# Side-chain substitutions in a minibinder against nucleoside 2-deoxyribosyltransferase

The target was nucleoside 2-deoxyribosyltransferase.

Target sequence: MTNKTLYLASPYGFSEHWRLKLLPDFVSKLEFMGASVLEPFDRNSHIDISAPGWANKVANSNLNDLRQADGLFAIVNGSPPDEGVMVEIGVAIALGKTTFLFRDDFRKCSDSNEYPLNLMVFLGLPSDSWNDYYYSSLDDLDCKKKAIYKWLRNEI

Starting binder sequence: GREARIERLLALMLEKLQRAYRSFRKMYNKRRDAGDDEDTEEFARIGTAALRRMAERIVREYEALKAE

All structures and effects on binding described here came from computation rather than experiment.

## The surface around target Pro24, Phe32 and Asp142

The first substitution, R31I, was predicted to destabilize the complex severely relative to the template, the best design at any given point and here the starting sequence. Arg31, on binder helix 1, had formed a salt bridge with target Asp142. Isoleucine is short and uncharged and cannot replace that pairing, which may explain why the variant could not be placed reliably on the target.

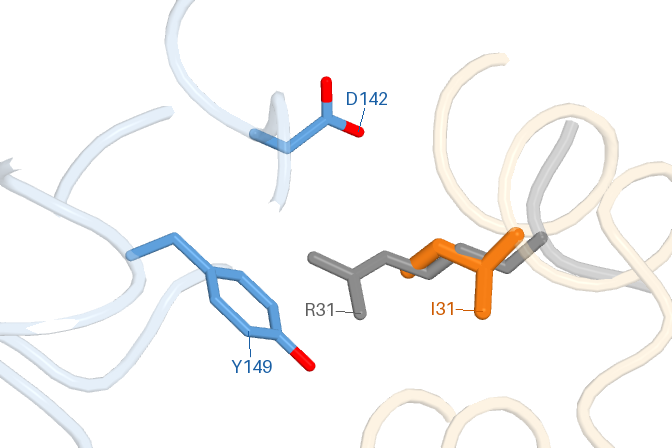
R31I laid onto the earlier design's pose, with the old side chain in gray, the new one in orange, and target Asp142 and Tyr149 in blue. In every panel, a dashed line is a polar contact in that particular model; the text follows the consensus of the predictions, so the two can differ.

F43M, on helix 2, came out behind in the prediction. Binder Phe43 had rested against target Phe32, and with methionine there the binding mode became uncertain. Both side chains are hydrophobic, so the result suggested that a rigid aromatic ring suited this site better than a flexible chain.

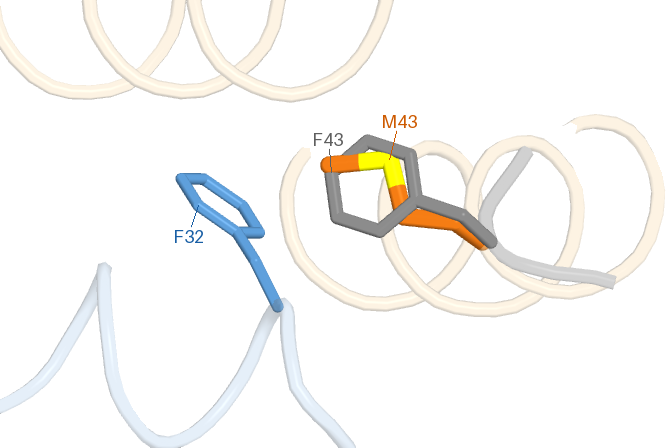
The F43M substitution beside target Phe32.

K16F, on helix 1, was superior by the score and became the template. Binder Lys16 had lain against target Pro24, whereas the phenylalanine covered both Pro24 and Ser28, plausibly because an aromatic ring offers proline a broad nonpolar face. Elsewhere, binder Ala20 came into contact with target Phe32, while binder Lys30 lost its hydrogen bond to the backbone of target Asp139 and its salt bridge with Asp142.

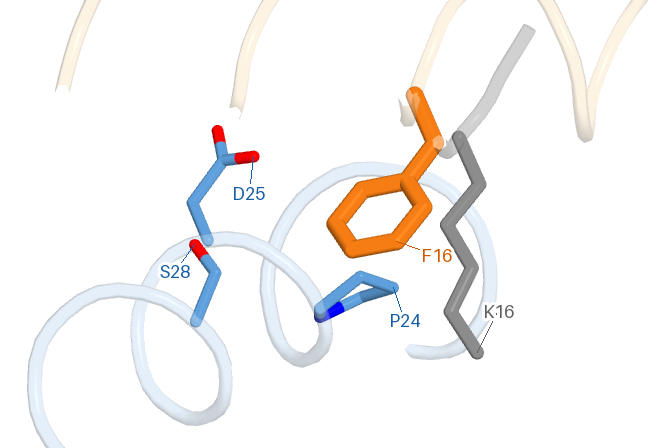
The K16F substitution with target Pro24, Asp25 and Ser28.

S23L fell far behind this new template in the prediction. Ser23, on binder helix 1, had only grazed target Lys29 and Phe32, and the leucine variant yielded no dependable model of the complex. Although a nearby aromatic ring might seem to invite a larger hydrophobic residue, there may have been too little room for one.

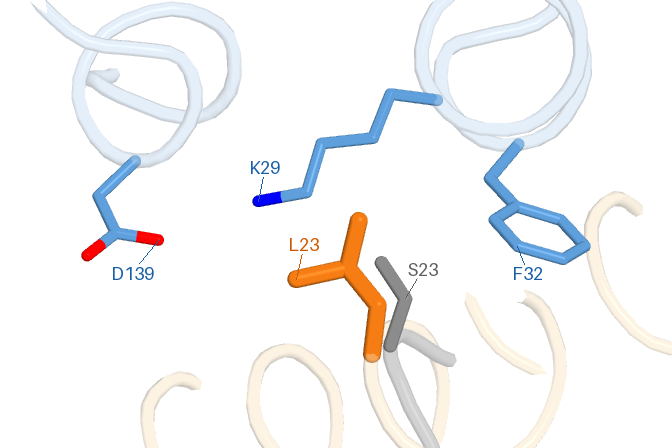
S23L laid onto the earlier design's pose, near target Lys29, Phe32 and Asp139.

The substitution R19K was predicted to destabilize the complex. Arg19, on binder helix 1, had donated a hydrogen bond to the backbone of target Lys21 and formed a salt bridge with Asp25. Lysine merely brushed Lys21, and binder Ile46 also lost contact with target Met1. Since the charge was unchanged, the site probably depended on the reach and multiple hydrogen-bond donors of arginine.

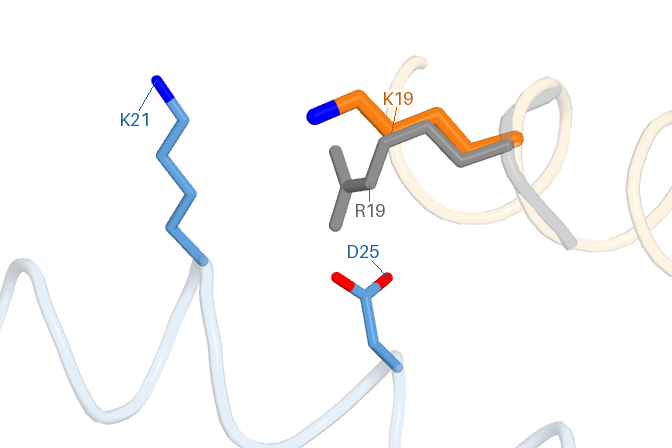
The R19K substitution with target Lys21 and Asp25.

The variant M27Y/F43D/L51F was markedly inferior by the score. In the template, binder Met27 on helix 1 had nestled among target Lys29, Phe32, Met33 and Asp142, while Phe43 and Leu51 on helix 2 both met target Phe32. The variant had no well-defined position on the target. A carboxylate beside that ring was a plausible cause, as was crowding by two new aromatic side chains, but their effects could not be separated.

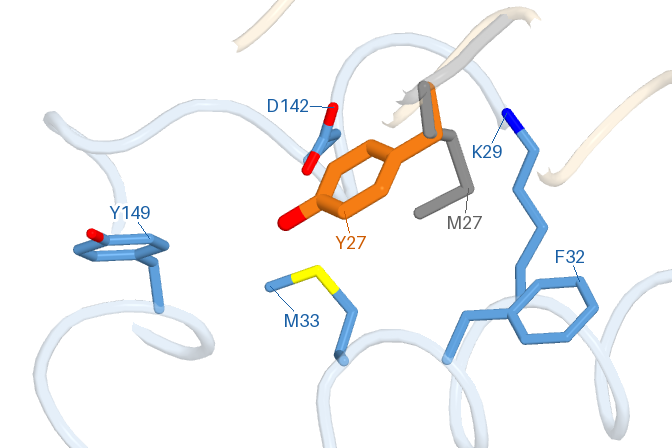
M27Y laid onto the earlier design's pose, with target Lys29, Phe32, Met33, Asp142 and Tyr149.

A20T/M27I/D36Y was predicted to destabilize the complex greatly, and its docking was again uncertain. Binder Ala20 and Met27 had both contacted target Phe32, whereas Asp36, in the binder's loop, had scarcely reached target Lys144. Threonine and isoleucine branch close to the backbone and might have fitted poorly between helix 1 and the target, although no individual substitution could be blamed.

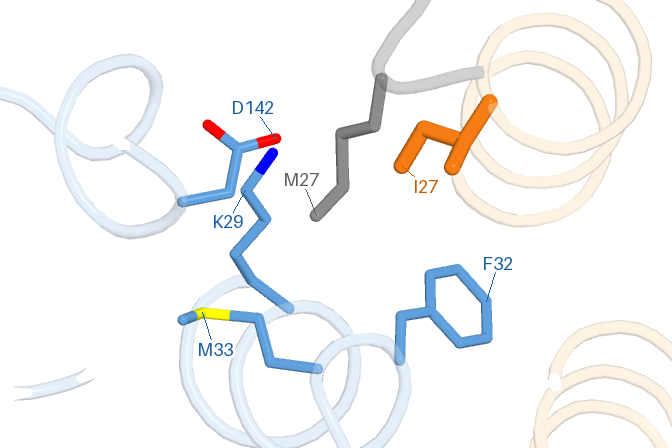
The M27I substitution among target Lys29, Phe32, Met33 and Asp142.

M27D, made alone, came out far behind in the prediction. The methionine's contacts with target Lys29, Phe32, Met33 and Asp142 gave way to a complex that could not be modelled with confidence. Aspartate would bring a negative charge close to both a hydrophobic patch and target Asp142, so the cost of shedding water and charge repulsion may each have contributed. The template still carried only K16F.

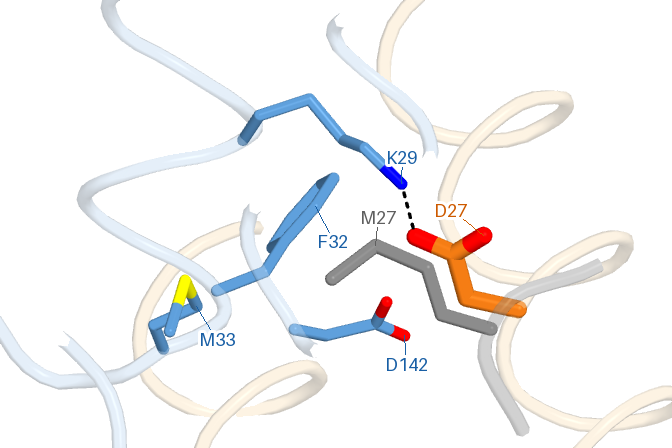
The M27D substitution among target Lys29, Phe32, Met33 and Asp142.

## The surface near target Leu20 and Glu31

M13R was predicted to stabilize the complex and was carried forward. Met13, on binder helix 1, had made no persistent contact, and the arginine only skimmed target Leu20. Meanwhile, binder Arg57 changed its salt-bridge partner from target Asp42 to Glu31. These contacts did not clearly account for the gain.

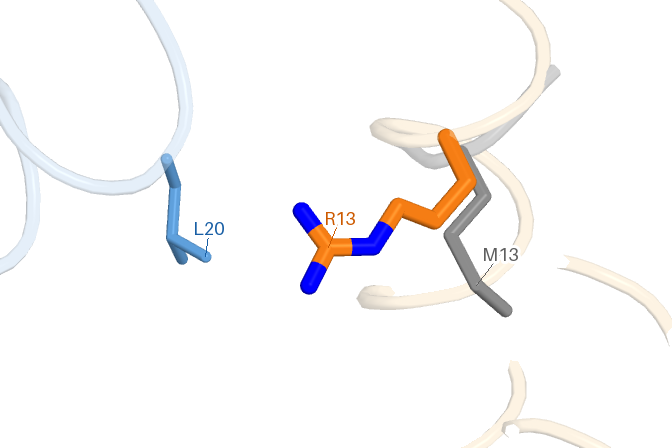
The M13R substitution near target Leu20.

The variant A20M/M27Q/M54R came out ahead in the prediction and became the next template. Binder Met20 reached target Glu31 as well as Phe32, which alanine had already touched. Binder Gln27 retained only a glancing contact with Phe32. On helix 2, Arg54 exchanged the methionine's packing against target Ser28 and Phe32 for a salt bridge with Glu31.

The binder also shifted on the target. Its Arg13 now engaged target Asp42 through a salt bridge and a backbone hydrogen bond, and its Phe16 moved from target Ser28 to Val27. The salt bridges from binder Lys26 and Arg31 to target Asp139 and Asp142, respectively, disappeared. The benefit may have come from this rearrangement as a whole and could not be assigned to one substitution. Methionine at binder position 27 was evidently dispensable in this setting.

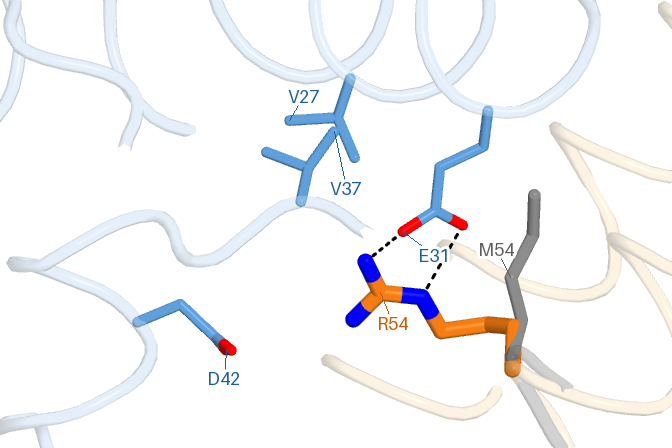
M54R with the old binder laid onto the new pose, showing target Val27, Glu31, Val37 and Asp42.

## The periphery of the interface

L12E/A44K/R52K was inferior by the score and was not retained. None of the original residues had a lasting target contact, nor did the two new lysines on helix 2. Glu12, on helix 1, formed a salt bridge with target Arg19 and lay against target Leu20. Binder Arg13 gained a hydrogen bond to target Ser45, and binder Arg31 regained target Asp142.

Against these additions, binder Arg19 traded a hydrogen bond to the backbone of target Leu20 for packing against Lys21, binder Arg53 left target Asn3, and binder Glu61 lost a salt bridge with target Arg43. The new contacts apparently failed to offset the losses, though the responsible substitution remained unknown.

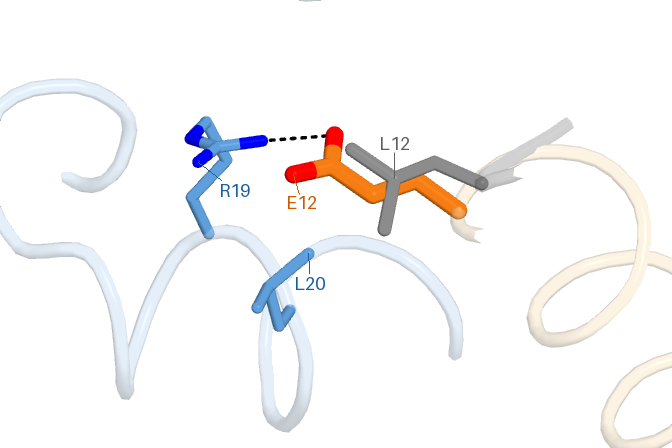
The L12E substitution with target Arg19 and Leu20.

Q18A left the prediction essentially unchanged, and the template was kept. Neither glutamine nor alanine at this helix 1 position made sustained contact with the target, consistent with a side chain lying outside the interface.

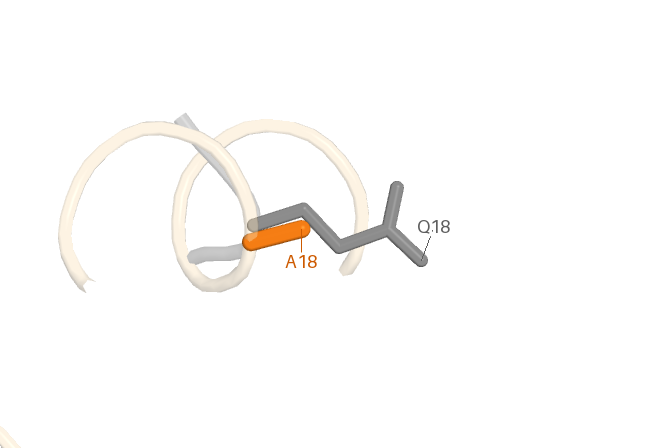
The Q18A substitution, with no target residue close enough to be drawn.

K26E was about level with the template by the score and was not adopted. Binder Lys26 had already lost target Asp139 when the pose shifted, and glutamate found no partner either. The charge reversal was probably tolerated because this helix 1 position no longer engaged the target.

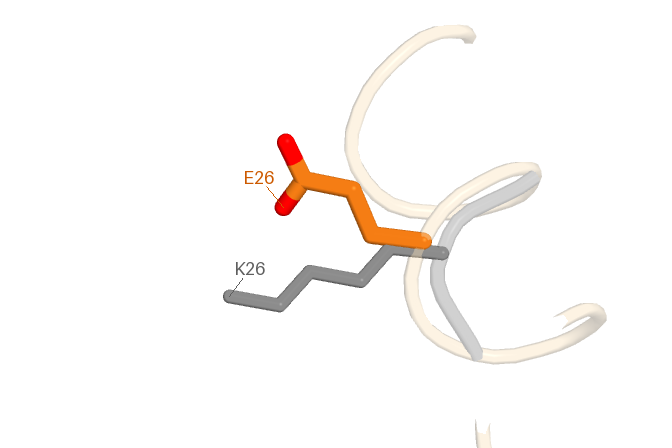
The K26E substitution, with no target residue near enough to appear.

## Helix 1 opposite target Asp42 to His46

R13M, which restored the starting residue, was predicted to destabilize the complex strongly. The salt bridge and backbone hydrogen bond to target Asp42 vanished, and methionine made no regular contact in their place. On helix 2, binder Arg53, Arg57 and Glu61 lost their respective contacts with target Asn3, Val37 and Arg43. Gains elsewhere, including a hydrogen bond from binder Gln27 to target Lys29, did not compensate. Arg13, only marginally in contact when introduced, thus appeared to have become an anchor of the shifted pose.

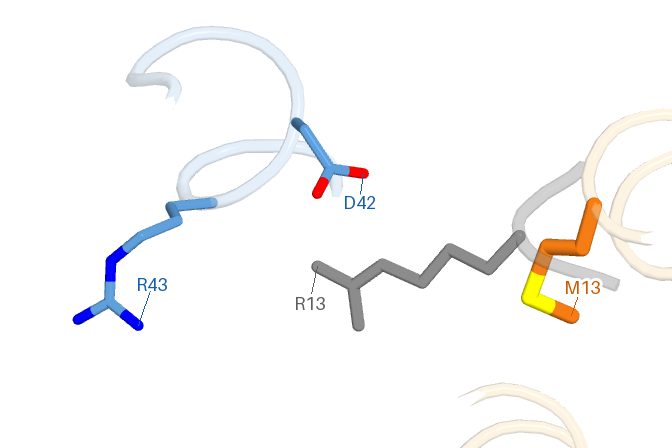
The R13M substitution with target Asp42 and Arg43.

With L9V, the design came out ahead in the prediction, and valine entered the template. Binder Leu9 had made only faint contact with target Asp42, Ser45 and His46. Valine settled against Ser45 and His46, while binder Arg13, one helical turn away, added packing against Asp42. The shorter side chain may have allowed helix 1 to fit more closely to this target loop.

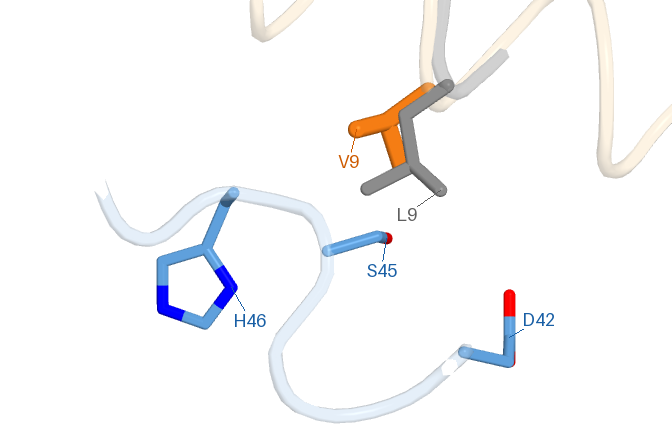
The L9V substitution with target Asp42, Ser45 and His46.

## Helix 2 opposite target Glu31 to Val37

R57L was far inferior by the score. Binder Arg57 had formed a hydrogen bond to the backbone of Val37, in a target strand, whereas leucine, which has no side-chain donor, made no consistent contact. Binder Arg5 also lost its packing and salt bridge with target Asp48, and binder Val9 parted from target Ser45. New interactions, such as a salt bridge from binder Arg8 to target Glu16, were insufficient, suggesting that the bond to the strand helped to position the whole binder.

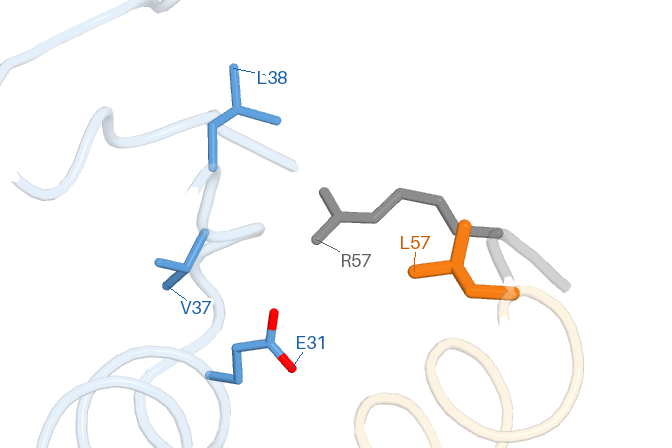
The R57L substitution with target Glu31, Val37 and Leu38.

The substitution R53D was predicted to destabilize the complex substantially. Binder Arg53 had lain against target Asn3 and formed a hydrogen bond with Ser36, and aspartate kept neither contact. It was probably too short and may also have been repelled by target Glu31. The disturbance extended to helix 1, where Val9 lost target Ser45 and His46, and binder Arg19 lost its bond to the backbone of target Leu20. Binder Arg31 paired again with target Asp142 but approached the like charge of target Lys29.

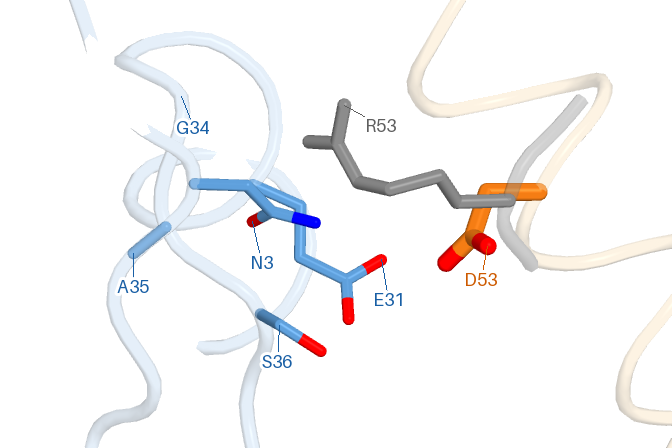
The R53D substitution with target Asn3, Glu31, Gly34, Ala35 and Ser36.

R54V came out far behind in the prediction. Valine still touched target Glu31 but could not reproduce the salt bridge made by binder Arg54. The neighbouring binder Arg53 took up that pairing and added hydrogen bonds to the backbones of target Glu31 and Ala35. That this did not rescue the variant suggested that Glu31 was better served by a long, positively charged side chain at position 54 itself.

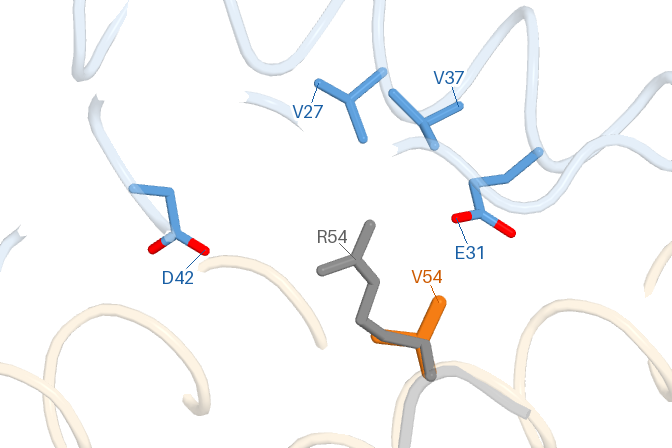
The R54V substitution with target Val27, Glu31, Val37 and Asp42.

## The interface as a whole

The best design overall carried L9V/M13R/K16F/A20M/M27Q/M54R. It was far superior to the starting design by the score, and its interface was predicted with confidence.

Final binder sequence: GREARIERVLALRLEFLQRMYRSFRKQYNKRRDAGDDEDTEEFARIGTAALRRRAERIVREYEALKAE

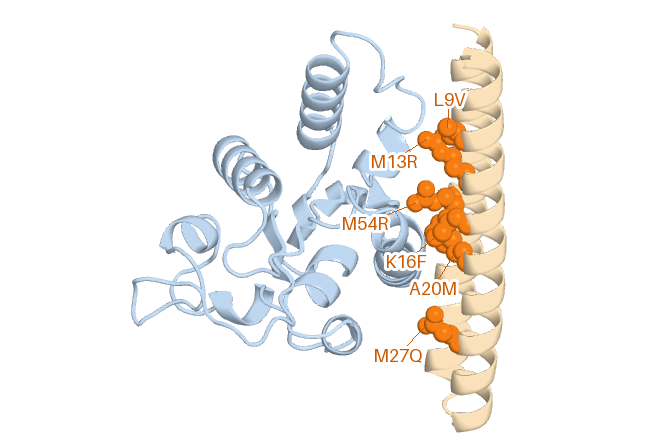
The whole final complex, with the target in pale blue, the binder in pale orange and the side chains that differ from the start as orange spheres.

The predictions favored a hydrophobic centre in which binder Met20, Phe24, Phe43 and Ile46 surrounded target Phe32, with phenylalanine preferred to methionine at position 43. They also favored an aromatic residue at binder position 16, against target Pro24 and Val27, and a compact valine at position 9, against target Ser45 and His46.

Around this packing, the predictions favored arginine at five binder positions: 13 for target Asp42, 19 for Asp25 and the nearby backbone, 53 for Asn3 and Ser36, 54 for Glu31, and 57 for the Val37 backbone. Salt bridges from binder Arg5, Glu42 and Glu61 to target Asp48, Arg153 and Arg43, respectively, were also modelled but never tested directly. Binder positions 18 and 26 tolerated the substitutions tried.

In the earlier pose, the predictions disfavored leucine at binder position 23, aspartate at 27 and isoleucine at 31. Most consistently, they argued against replacing the interface arginines with shorter, nonpolar or acidic residues, and at position 19 even lysine fell short.